The target was a STAS-like domain-containing protein from Burkholderiaceae.

Target sequence: MSAEALILSEVEMVRDDTAHAVTPPKGFYGTRSRAFEFRDQIEHLLDSEAQRIIIEFDGVSATQSFIDELLGVLIVHRGAETVRRLVFKGCSDDLKAIIGFVLNDRIEQLEDANAMRSRH

Starting nanobody, numbered sequentially rather than by an antibody scheme: EVQLVESGGGLVQAGGSLRLSCAASGFLIELAVLGWYRQAPGKQRVVVASIGAFDRTDYPDSVKGRFTISRDNAKNTVYLQMNSLKPEDTAVYYCAKIYVRDLDEPSHWGQGTQVTVSS

The predicted pose of the binder on its target:
Amino acid sequence: MSAEALILSEVEMVRDDTAHAVTPPKGFYGTRSRAFEFRDQIEHLLDSEAQRIIIEFDGVSATQSFIDELLGVLIVHRGAETVRRLVFKGCSDDLKAIIGFVLNDRIEQLEDANAMRSRH
Amino acid sequence: EVQLVESGGGLVQAGGSLRLSCAASGFLIELAVLGWYRQAPGKQRVVVASIGAFDRTDYPDSVKGRFTISRDNAKNTVYLQMNSLKPEDTAVYYCAKIYVRDLDEPSHWGQGTQVTVSS
Repeated sequence: MSAEALILSEVEMVRDDTAHAVTPPKGFYGTRSRAFEFRDQIEHLLDSEAQRIIIEFDGVSATQSFIDELLGVLIVHRGAETVRRLVFKGCSDDLKAIIGFVLNDRIEQLEDANAMRSRH
Repeated sequence: EVQLVESGGGLVQAGGSLRLSCAASGFLIELAVLGWYRQAPGKQRVVVASIGAFDRTDYPDSVKGRFTISRDNAKNTVYLQMNSLKPEDTAVYYCAKIYVRDLDEPSHWGQGTQVTVSS
């Protein structure tokens, strides 16, 4: 049925694809500034020919602020469709909840902005 | 324009099964939180299933183990599989797009599909 092969799903069977991966070192990420380097790496890969960008979260825990700067700001800058090019690998249950909230919140923000412009 | 169109309702005997479908347009269901709600005559509309990021689902105890929400992102369609149906499951069933920003309140509704479970 719907095996989660989509961007918001767990790891799929993937060939070694480190040229298209962003791998924050294992540990805790608590602030927005910690995200800048990794978001920059994601943005460079998005500008390349890569169809999918793998974000390795194995061993990573993070605050909502870090995830929002890494992913939330990313989709605000580039559009909600960008999420379809991302593969989230190795996420804990807590991290899945944070990522889900951040992405949905920012997508809804974009939808609300578009709806206001379209009214007239 | 966001649209949600339910189908698959009907008359079924107690103990039976039914699968509802909700075809979505105007947004991608993989990027949203979706839910199934029901409204029995004279009652408030209540949630019976939700599905969000990473296919995480939630159900009230009254249907847990009997109802299953799922989605097919390629078809932009959400499903509700209802098993072991009881007369108290009789209601109009609605598909809804749920806004996380509105404290998980629905922002858009389908027109509903009638499910009638005879004893």

All structures and binding changes were computed predictions, not laboratory measurements.

## Variant 1: F54→L

The binder's F54, in CDR2, rested against target F88, K96 and I99. Given leucine there, the binder was predicted to bind far worse. No reliable pose emerged, suggesting that the smaller side chain could not replace the aromatic ring on this largely nonpolar patch.

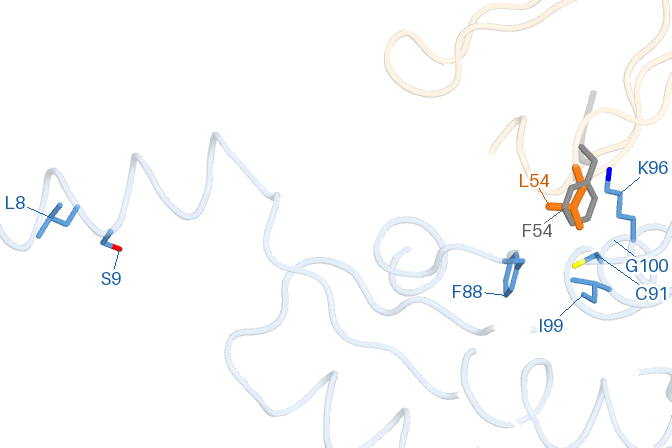
F54→L near target F88, K96 and I99, with the old side chain gray, the new one orange and target residues blue. The close-ups each come from a single predicted structure, whose polar contacts are dashed; only those that persist from model to model count as bonds in the text.

## Variant 2: E30→W + F54→E + V100→N

Binder E30 formed a salt bridge with target R84, F54 covered the F88 patch, and V100 touched target F101 and N104. This variant was flagged as probably far looser than the baseline. It could not be placed with confidence. Charge on the nonpolar patch was a plausible cause, though no mutation was isolated.

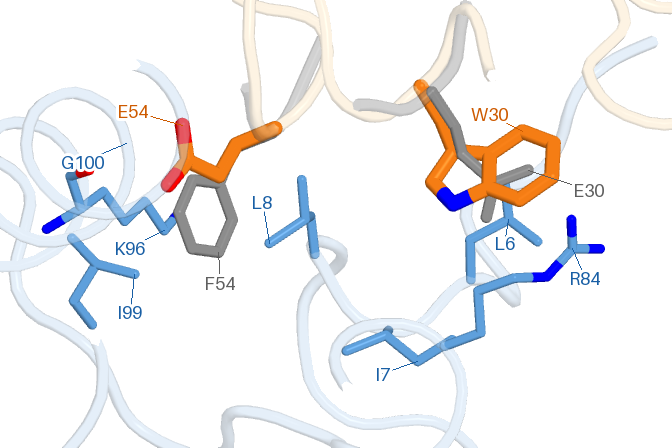
F54→E and E30→W laid onto the baseline pose, near target R84, K96 and I99.

## Variant 3: L31→I + Y99→F

In CDR1, L31 touched target V83 and I107; in CDR3, Y99 lay against target E108 and hydrogen-bonded to D112. For this binder, the pair helped predicted binding and was carried forward.

The pose shifted. I31 added contact with target L8 and a backbone hydrogen bond to N104, while F99 and binder R101 lacked the earlier bonds to D112. A better fit of isoleucine may have outweighed those losses.

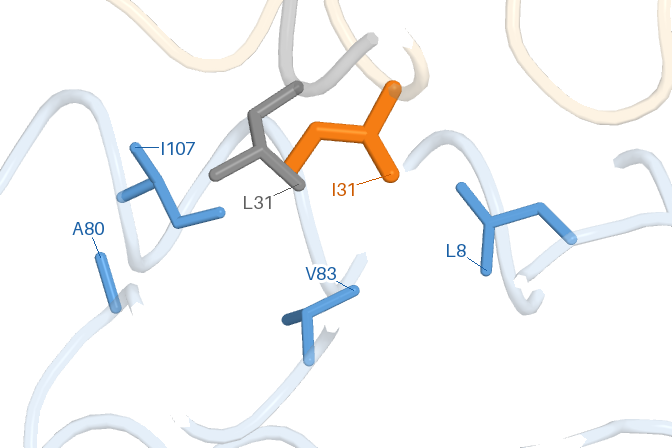
L31→I among target L8, A80, V83 and I107.

## Variant 4: L28→F

L28, in CDR1, leaned on target A80 and R84. With phenylalanine, the binder was expected to bind worse. The ring also reached target E81, but the pose moved, so accommodating it in this loop may have compromised the fit.

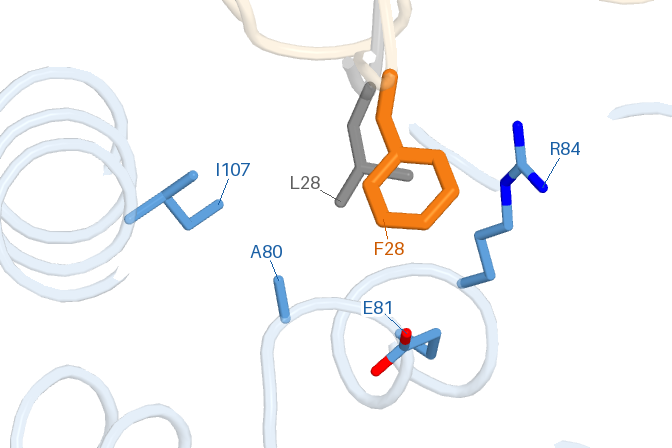
L28→F beside target A80, E81 and R84.

## Variant 5: L28→M + F99→W + R101→Y

L28 touched target A80 and R84, F99 touched E108, and CDR3's R101 formed a salt bridge with D105. The combination was judged probably far looser than the baseline. No dependable pose remained; lost charge pairing or tryptophan's bulk could have contributed.

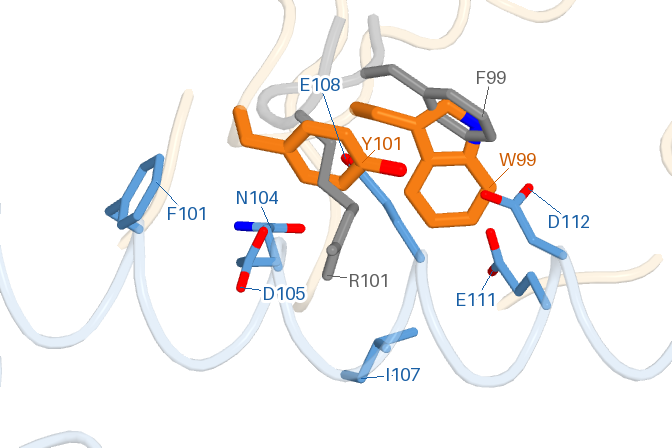
R101→Y and F99→W laid onto the baseline pose, near target D105, E108 and D112.

## Variant 6: I31→L + F54→L + R101→A

I31 contacted target L8, V83 and I107, F54 met L8 and the F88 patch, and R101 paired with D105. Together, these mutations greatly hindered predicted binding. The binder's placement became uncertain, as it had with F54→L alone, leaving the other mutations' share unknown.

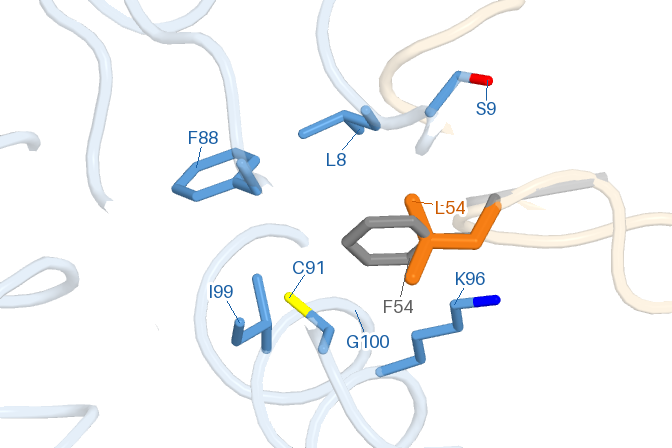
F54→L laid onto the baseline pose, near target L8, F88 and I99.

## Variant 7: R56→I + F99→H + V100→D

CDR2's R56 grazed target D93, K96 and A97, F99 touched E108, and V100 lay against F101, N104 and D105. Given all three mutations, the binder was predicted to bind about as before, and the baseline stood.

H99 hydrogen-bonded to target D112, while D100 lost valine's packing but kept its backbone bond to E108. Binder R101 lost its salt bridge. Gains and losses may have cancelled.

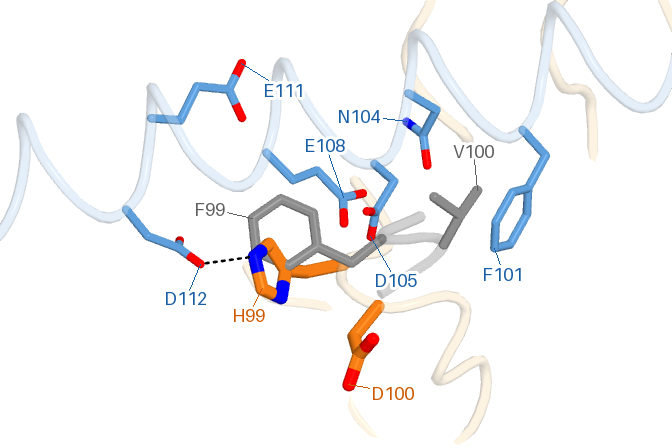
V100→D and F99→H near target F101, N104, E108 and D112.

## Variant 8: F99→Y

Binder F99 rested only on target E108. Restoring tyrosine was flagged as probably tighter than the baseline and was kept. Y99 touched target D112 and hydrogen-bonded to it, the likely benefit of its hydroxyl. The baseline now differed from the start only by L31→I, which supported crediting isoleucine for the earlier gain.

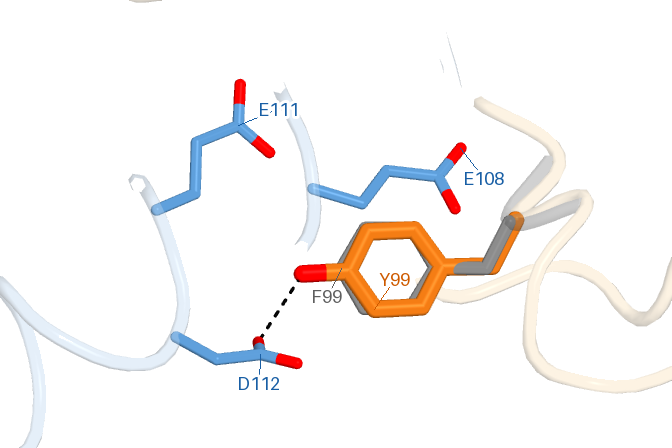
F99→Y beside target E108, E111 and D112.

## Variant 9: I31→L + Y99→R + R101→D

I31 touched target V83, L103 and I107, Y99 bonded to D112, and R101 engaged D105, E108 and Q109. For this binder, the set severely hindered modelled binding. R99 formed a salt bridge with D112, but D101 only brushed E108. Repulsion from this acidic surface probably contributed, although the three effects were inseparable.

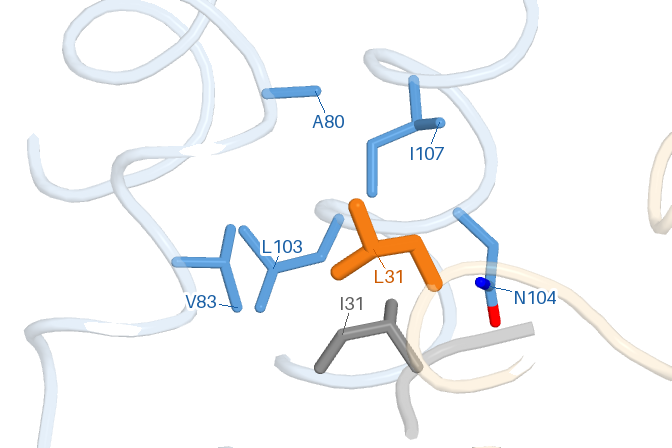
I31→L among target V83, L103, N104 and I107.

## Variant 10: L28→F

L28 still lay against target A80 and R84. Given phenylalanine, now alongside Y99, the binder was predicted to bind worse. The ring again added target E81, and the contacts did not explain the loss.

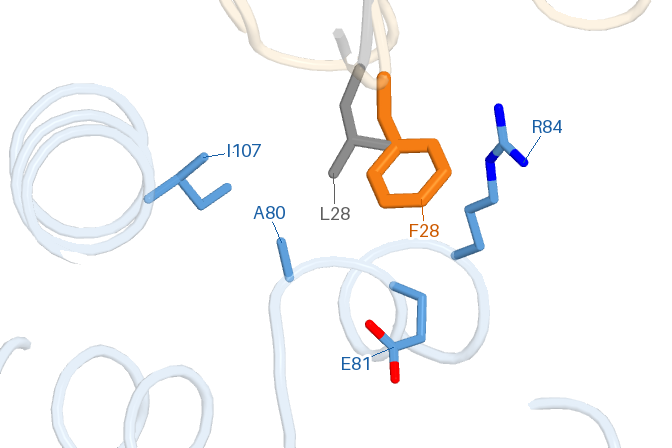
L28→F near target A80, E81, R84 and I107.

## Variant 11: A32→G + V100→R

CDR1's A32 skimmed target N104, while V100 sat against F101, N104 and D105. The pair came out as probably far looser than the baseline. R100 kept only the backbone bond to target E108, and binder I31 lost its bond to N104. Arginine may have fitted poorly, or glycine may have loosened CDR1.

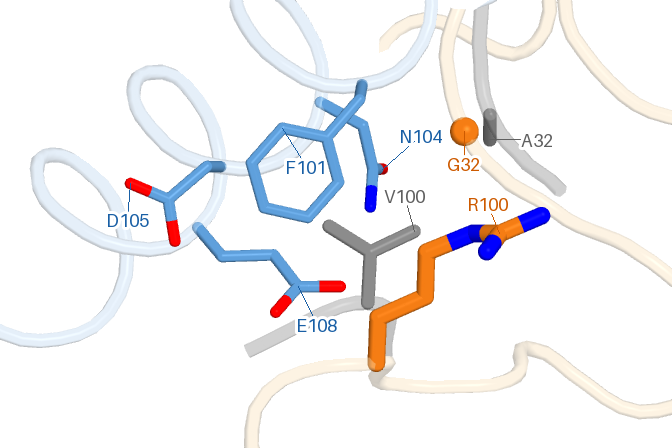
V100→R and A32→G near target F101, N104, D105 and E108.

## Variant 12: A53→L

A53, in CDR2, made only glancing contact with target G100. Leucine here greatly hindered predicted binding. It reached target G100, L103 and N104, but binder L28, Y99 and R101 each lost contact elsewhere. Its bulk probably wedged the surfaces apart.

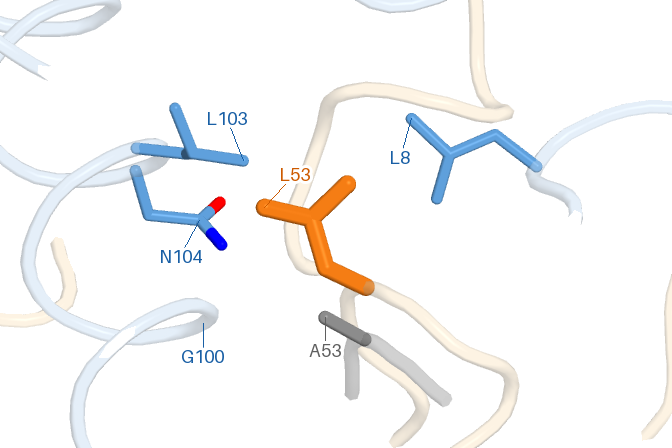
A53→L facing target G100, L103 and N104.

## Variant 13: L28→Y + R56→Y + R101→H

L28 met target A80 and R84, R56 lightly touched D93, K96 and A97, and R101 paired with D105. With these mutations, the binder was expected to bind far worse. No trustworthy pose resulted. Histidine, shorter and mostly neutral, may have replaced arginine poorly, but either tyrosine could also have mattered.

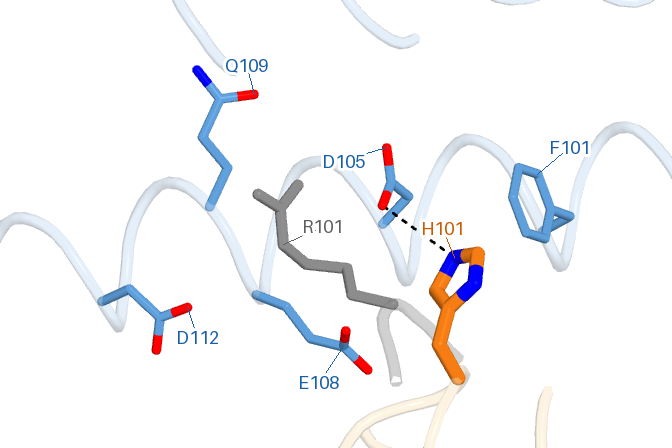
R101→H near target D105, E108 and Q109.

## Variant 14: E30→I

CDR1's E30 lay against target R84 in a salt bridge. The isoleucine variant was flagged as probably looser than the baseline. I30 merely grazed target V83, so a nonpolar group may have been left exposed at a site better suited to polar ones.

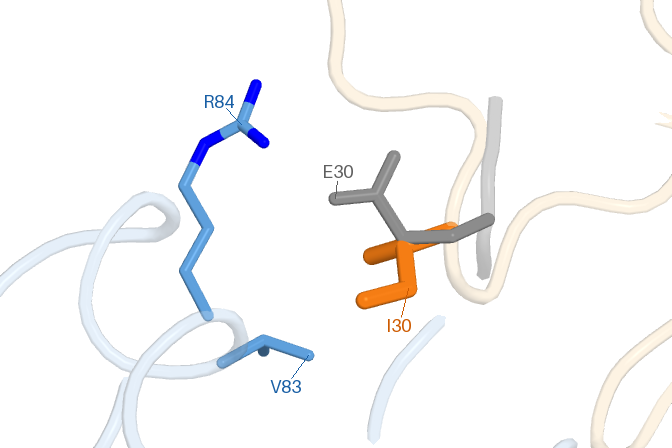
E30→I beside target V83 and R84.

## Variant 15: L28→F + I29→F + G52→Y

L28 touched target A80 and R84, whereas I29 in CDR1 and G52 in CDR2 had no persistent target contact. For this binder, the trio helped predicted binding and became the baseline.

F28 now also reached target V83 and I107 and made a backbone hydrogen bond to E111, which lost its salt bridge to binder K97. F29 and Y52 made no steady contact with the target. Since L28→F alone had fared worse, one or both probably reshaped the loops to seat the ring.

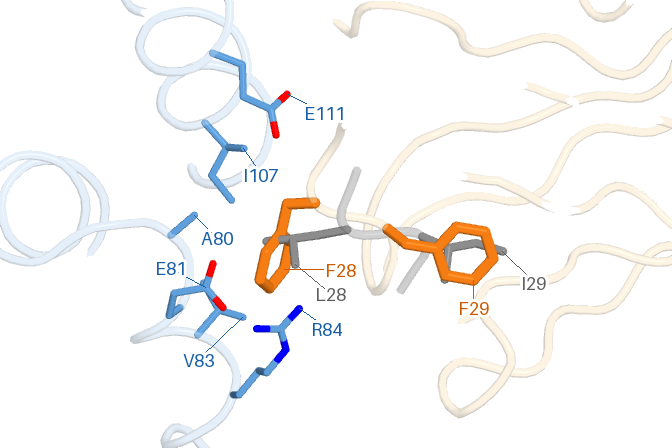
L28→F and I29→F near target V83, R84, I107 and E111.

## Variant 16: E30→S

Binder E30 retained its salt bridge with target R84. Given serine, the binder was predicted to bind much the same, and E30 stayed. S30 scarcely reached R84, while binder F28 gained contact with E81. The bridge therefore seemed dispensable here, at least with a small polar replacement.

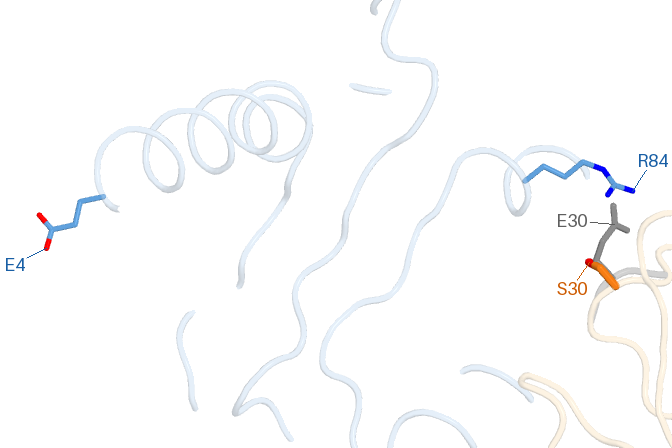
E30→S near target E4 and R84.

## The final design and the target's preferences

The best design was variant 15, carrying L28→F + I29→F + L31→I + G52→Y. It was predicted to bind far better than the start, with a confidently modelled interface.

Final sequence: EVQLVESGGGLVQAGGSLRLSCAASGFFFEIAVLGWYRQAPGKQRVVVASIYAFDRTDYPDSVKGRFTISRDNAKNTVYLQMNSLKPEDTAVYYCAKIYVRDLDEPSHWGQGTQVTVSS

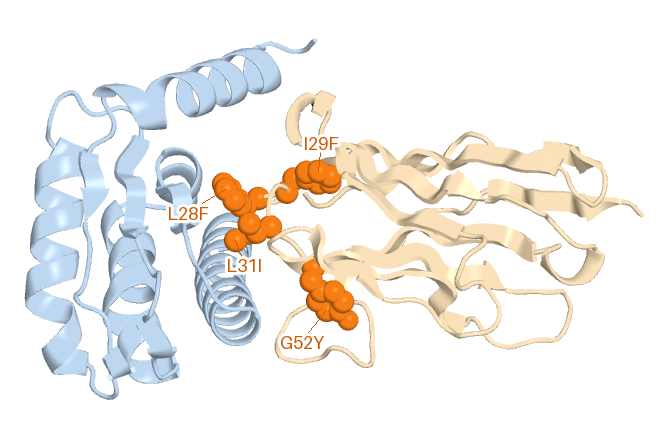
The final complex, with the target pale blue, the binder pale orange and side chains that differ from the start as orange spheres.

The predictions favored nonpolar packing from CDR1 and CDR2: an aromatic F54 on target F88, K96 and I99, and isoleucine at 31 against L103 and N104. Phenylalanine at 28 was favored only in the company of F29 and Y52. In CDR3, they favored partners for the target's acidic helix, with Y99 hydrogen-bonding to D112 and a positive R101 pairing with D105, although R101 was never changed alone. Between them, V100 supplied compact packing and a backbone bond to target E108, with aspartate tolerated in one combination.

The predictions argued against leucine in place of F54, bulk at binder position 53, and a nonpolar residue at 30, where glutamate or serine served. Less certainly, they also disfavored replacing R101 or combining glycine at 32 with arginine at 100.